Side-chain replacements in a minibinder against ribosomal protein bL21

The target is the bacterial large ribosomal subunit protein bL21.

Target sequence: MYAIVETQGVQRRVTKDAEVDIPRLEKAPGEKLTIDSVLMIADEGEVLVGKPYIKGAKVEASVVGHSKAEKVIVFKYKSKKNYRRKRGHRQEYTRILIQDIVKPEGEISDS

Starting binder sequence: QSITGYFADLYEIAEEVAAGNFTPALRRRALNFKQEMLRMARRHPEDAEWYEAMAEAAQKFIAKGDEQVAHQ

All structures and binding changes described here are computed predictions, unconfirmed by experiment.

Round 1 makes the replacement A57W in the starting binder, which serves as the reference until a variant improves on it. A57, in helix 3, rests against target M40 and V47. The variant is predicted to bind far worse and is dropped. It cannot be placed reliably on the target, probably because tryptophan needs much more room than a methyl group.

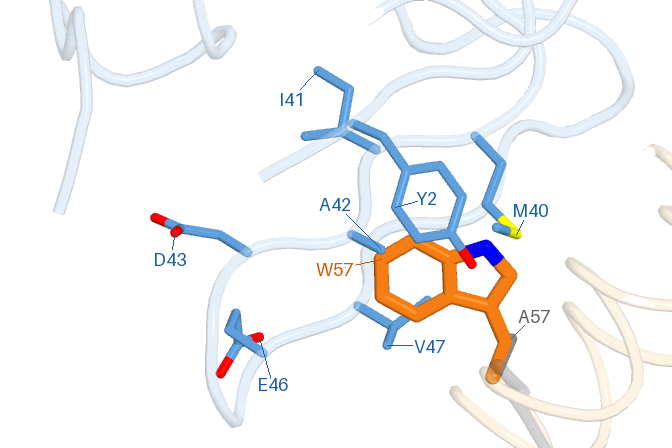
A57W laid onto the earlier design's pose, with the old side chain in gray, the new one in orange and target residues, including M40 and V47, in blue. In every panel, a dashed line is a polar contact in that particular model; the description keeps to bonds found in a majority of the models.

Round 2 tries A57L at the same contact with target M40 and V47. Predicted binding is greatly diminished, so alanine stays. The binding geometry is again uncertain, suggesting that even leucine, chemically suited to these nonpolar neighbours, is too large.

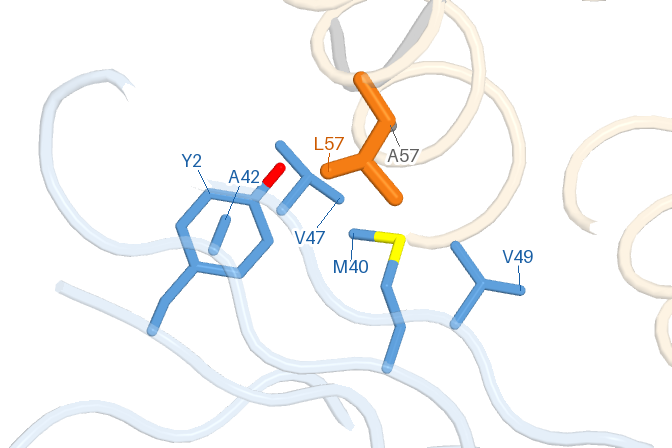
A57L laid onto the earlier design's pose, near target M40 and V47.

Round 3 tests I3L in helix 1, where isoleucine only grazes target Q11. Predicted binding is about the same, and I3 is retained. Leucine is equally peripheral, which may explain the tolerance. Binder F7 adds contacts with target V49, G50 and P52, without evident benefit.

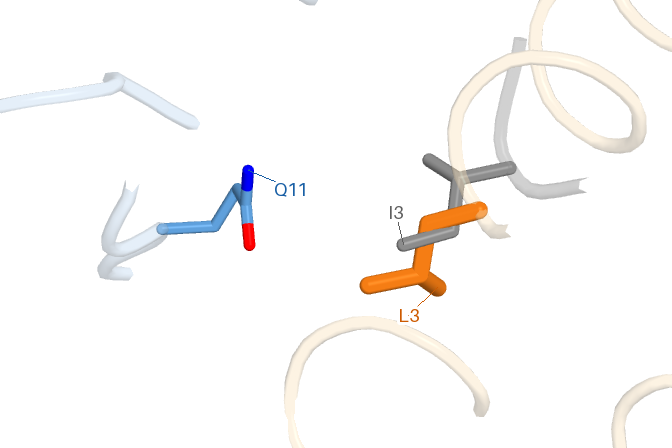
I3L beside target Q11.

Round 4, Y11M, replaces a helix 1 tyrosine lying along target V49, G50 and K51. The variant is predicted to bind worse and is set aside. Its placement is uncertain, but a flat ring plausibly covers this stretch of strand and loop better than a thin, flexible chain.

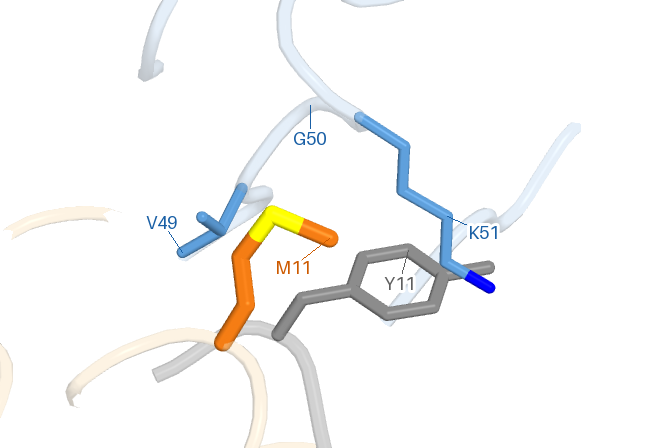
Y11M with target V49, G50 and K51.

Round 5 introduces E56D in helix 3. The glutamate hydrogen-bonds to target Y2 and forms a salt bridge with target R13. Predicted binding hardly changes, and E56 remains. The shorter aspartate keeps the hydrogen bond but loses the salt bridge, which therefore seems dispensable.

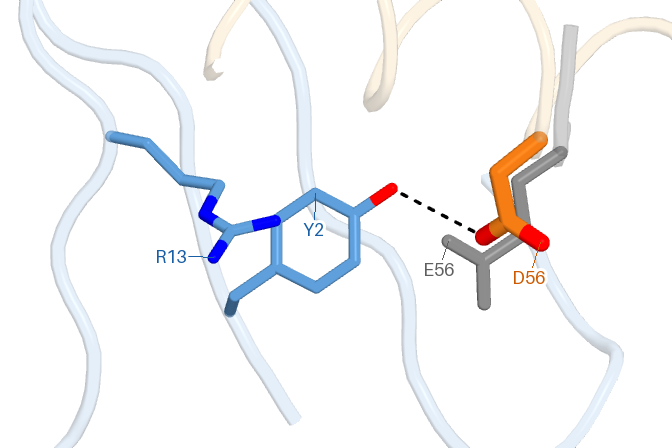
E56D with target Y2 and R13.

Round 6 tries F61W, changing a helix 3 ring that sits against target V47 and V49. This is predicted to diminish binding and is not kept. No dependable arrangement emerges; the larger indole may fit poorly over the two valines.

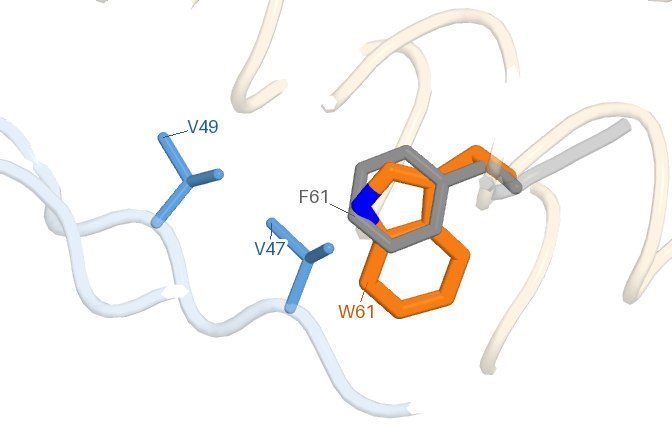
F61W with target V47 and V49.

Round 7 makes L10F in helix 1, where leucine touches target V49. The variant is predicted to bind far worse, so L10 stays. The complex is too uncertain to read contacts from, though a broad, rigid ring may crowd this site.

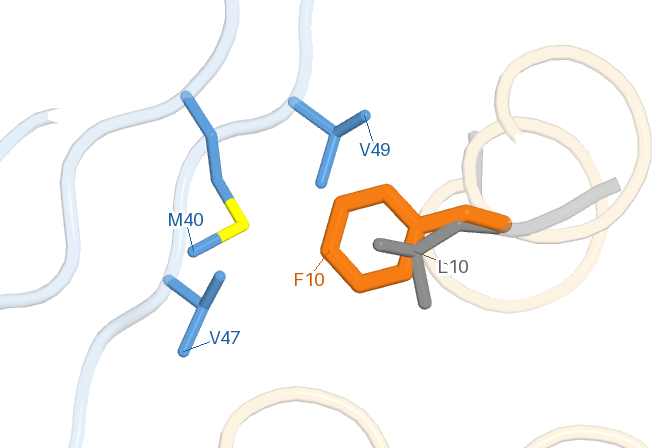
L10F laid onto the earlier design's pose, near target M40, V47 and V49.

Round 8 tests A14Q, at a helix 1 alanine that scarcely reaches target V49. The replacement is predicted to boost binding, and this variant becomes the reference. Glutamine lies against V49 and hydrogen-bonds to its backbone. The likely advantage is reach: even a nonpolar target residue offers polar main-chain atoms to a long enough side chain.

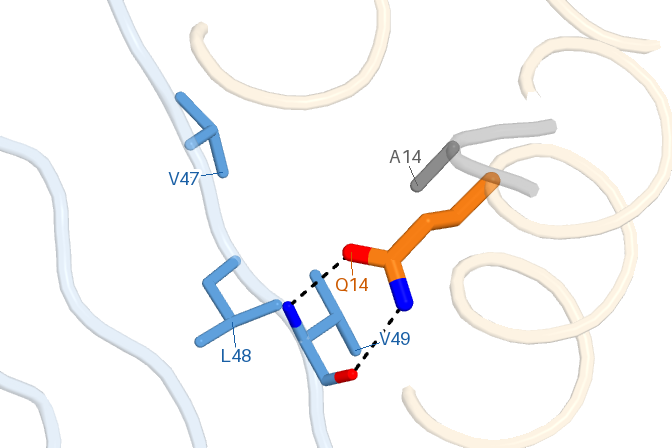
A14Q with target V47, L48 and V49.

Round 9 introduces T4R in helix 1, where threonine has no consistent target contact. Predicted binding is essentially unchanged, and the reference stands. Arginine forms a salt bridge with target E6 and a hydrogen bond with target Y53, while binder F7 loses contact with target I4. That loss, or the cost of removing water from charged groups, may offset the new bonds.

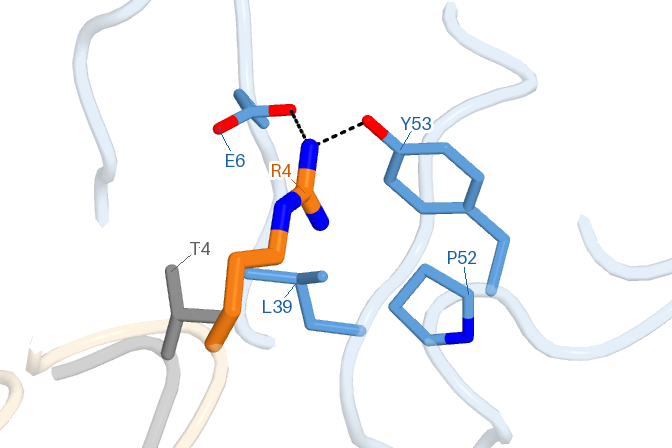
T4R with target E6, P52 and Y53.

Round 10 combines A57I/F61I, at residues that together cover target M40, V47 and V49. The pair is predicted to bind far worse and is discarded. It has no reliable placement. Crowding at binder position 57 would match the earlier rounds, but losing the ring at 61 could also contribute.

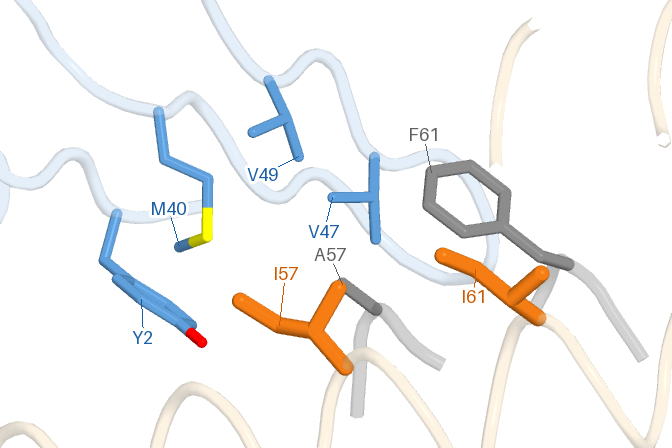
A57I/F61I with target M40, V47 and V49.

Round 11 tries K60L in helix 3, where the reference's lysine leans on target G45 and V47. Predicted binding stays level, and leucine is not adopted. It touches the same two residues, suggesting that hydrocarbon is enough for this contact and the positive charge is unnecessary.

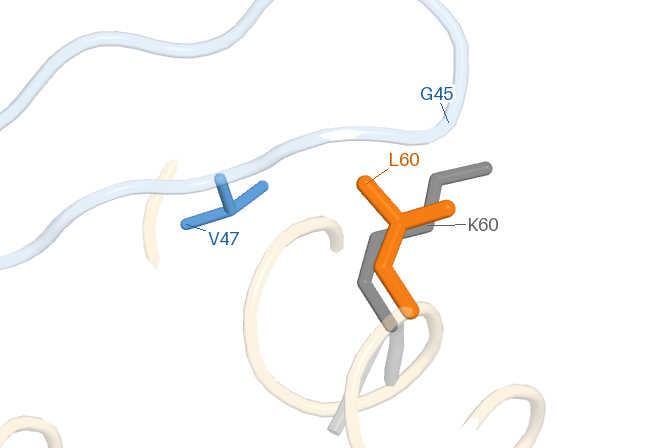
K60L with target G45 and V47.

Round 12 tests K60I at that same contact with target G45 and V47. The variant is predicted to bind better and becomes the reference, retaining Q14. Isoleucine keeps both contacts and adds target E46, which also gains a salt bridge to binder K64. Meanwhile, binder F7 loses contact with target I4 and M40. Since leucine gives no gain, isoleucine's branching near the backbone probably matters more than hydrophobicity alone.

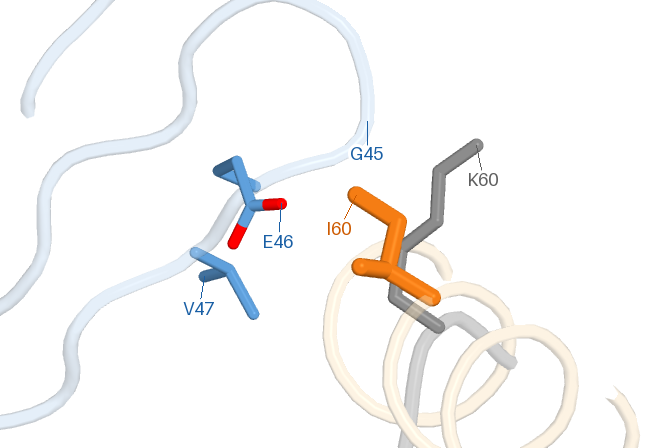
K60I with target G45, E46 and V47.

Round 13 makes I60M/F61W. I60 touches target G45, E46 and V47, and F61 touches target V47 and V49. The pair is predicted to diminish binding sharply and is dropped. Methionine loses the E46 contact and tryptophan the V49 contact. F61W is already unfavorable alone, but both losses may count here.

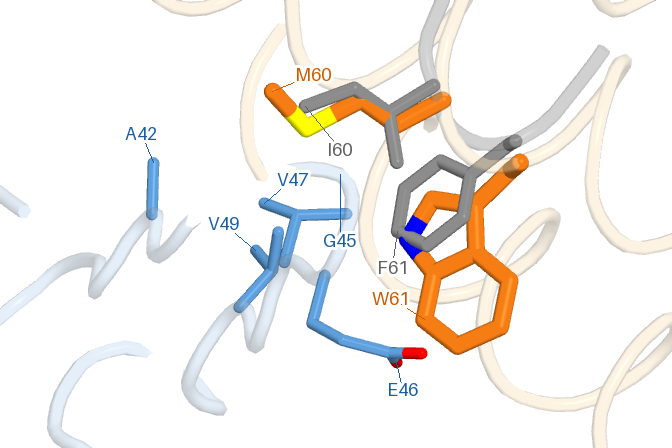
I60M/F61W with target G45, E46, V47 and V49.

Round 14, F61Y, adds a hydroxyl to the ring spanning target V47 and V49. The variant is predicted to bind far worse, so F61 stays. Tyrosine retains only the V47 contact. Its hydroxyl may demand space or a polar partner that this patch cannot supply, shifting the ring.

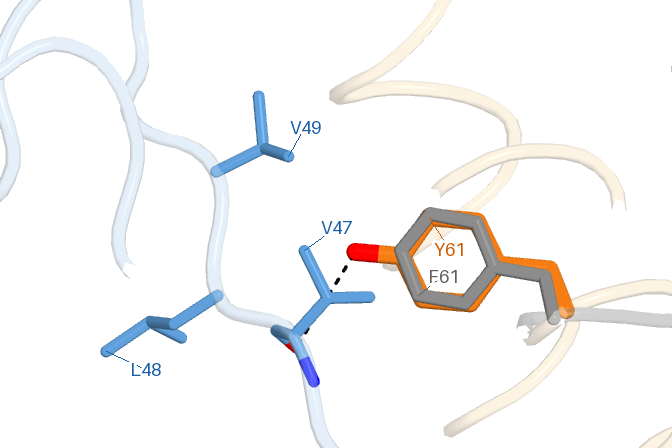
F61Y with target V47, L48 and V49.

Round 15 tries A57L/I60V, changing the alanine against target M40 and V47 and the isoleucine against target G45, E46 and V47. Predicted binding is far worse, and neither replacement is kept. The binder's placement is uncertain. A57L could account for the drop by itself, so little can be inferred about valine.

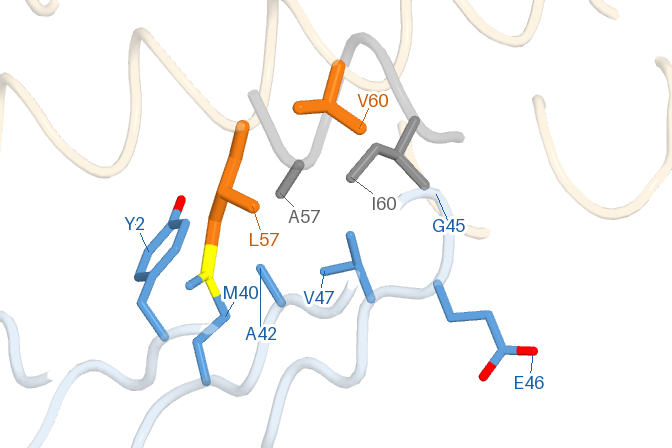
A57L/I60V with target M40, G45, E46 and V47.

Round 16 tests E56V, where the reference's glutamate both touches and hydrogen-bonds to target Y2. This is predicted to diminish binding, and E56 is retained. Valine makes no lasting target contact, and binder E49 loses its hydrogen bond to the backbone of target R13. As aspartate is tolerated, a polar group reaching Y2 seems to be what matters.

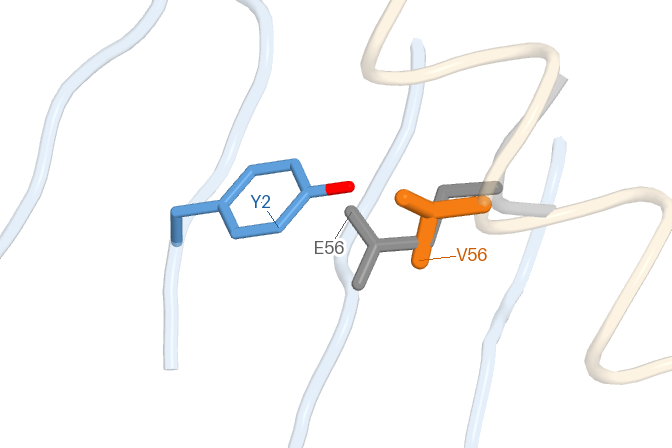
E56V beside target Y2.

Round 17 combines T4R/W50V. T4 has no regular target partner, while W50, in helix 3, lies against target I4 and Q11. The variant is predicted to bind far better and becomes the reference. R4 forms a salt bridge with target E6, touches target P52 and hydrogen-bonds to target Y53, and V50 keeps both of tryptophan's partners. Binder F7 regains target I4 and M40, although binder E49 loses its backbone hydrogen bond to target R13. A smaller residue at 50 may let the helices settle more snugly. However, T4R alone is neutral in an earlier reference and W50V is never tested alone, so the gain belongs to the pair.

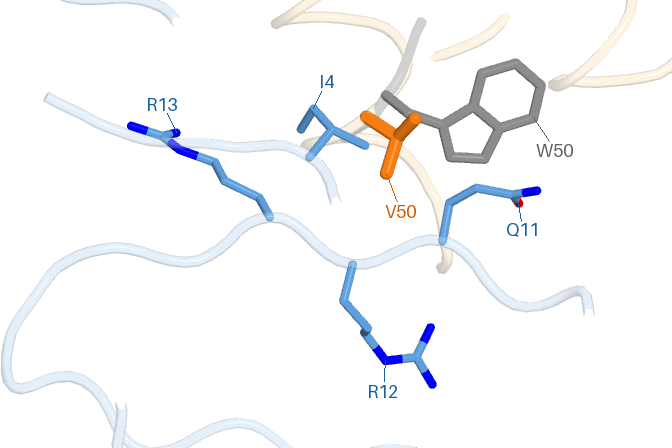
W50V with target I4, Q11, R12 and R13.

Round 18 introduces L10M at the leucine touching target V49. Predicted binding is much the same, and L10 remains. Methionine preserves that contact, while binder V50 loses touch with target I4. A flexible chain can apparently adapt where phenylalanine cannot.

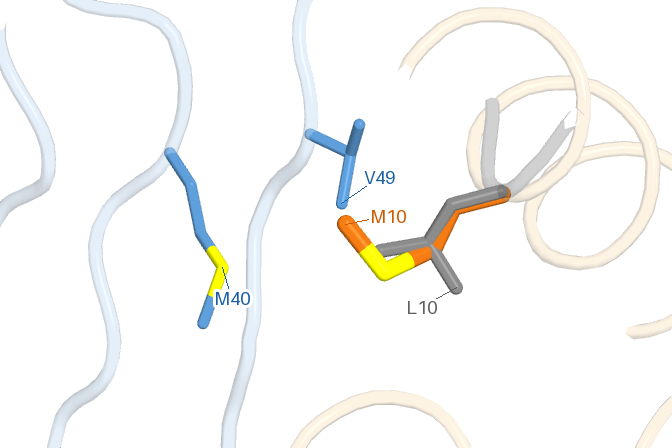
L10M with target M40 and V49.

Round 19 makes A57L/F61M, where alanine meets target M40 and V47 and phenylalanine meets target V47 and V49. The variant is predicted to bind worse and is not kept. Leucine holds both of alanine's contacts, but methionine reaches only V47. Crowding at binder position 57 and the lost V49 contact are both plausible causes.

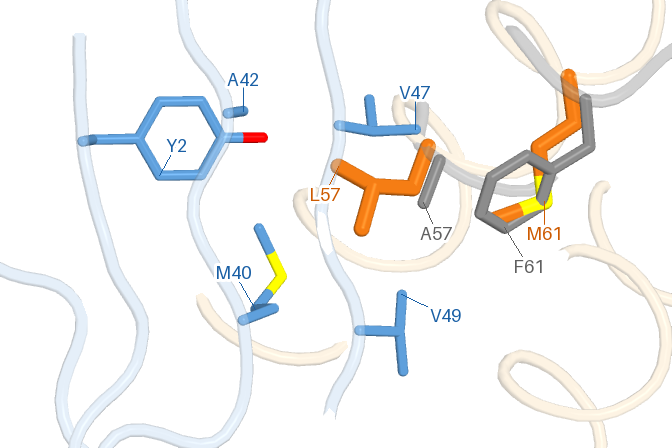
A57L/F61M with target M40, V47 and V49.

The best design overall is the round 17 variant, which carries T4R/A14Q/W50V/K60I and is predicted to bind far better than the start, with a confidently modelled interface.

Final binder sequence: QSIRGYFADLYEIQEEVAAGNFTPALRRRALNFKQEMLRMARRHPEDAEVYEAMAEAAQIFIAKGDEQVAHQ

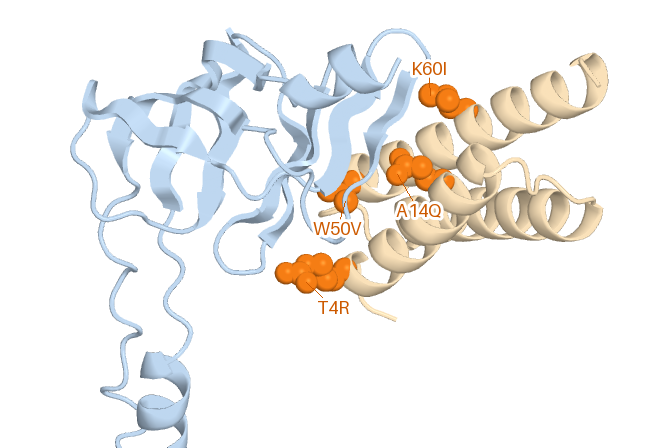
The whole final complex, with the target in pale blue, the binder in pale orange and the side chains changed by T4R/A14Q/W50V/K60I as orange spheres.

The predictions favor a binder that covers the target's nonpolar strand residues I4, L39, M40, V47 and V49 with closely sized side chains. On the binder, F7, L10 and Y11 of helix 1 and A53, A57 and F61 of helix 3 carry this contact. Among the residues tried, the preferences are alanine at 57, phenylalanine at 61, tyrosine at 11, leucine or methionine at 10, and isoleucine at the neighbouring position 60.

Around that core, the predictions favor glutamine at 14 to reach the backbone of target V49, and glutamate or aspartate at 56 to hydrogen-bond to target Y2. They also favor arginine at 4, facing target E6 and Y53, when paired with valine at 50. They argue against enlarging binder position 57, putting phenylalanine at 10, using tyrosine or tryptophan at 61, and giving up the ring at 11 or the polar group at 56.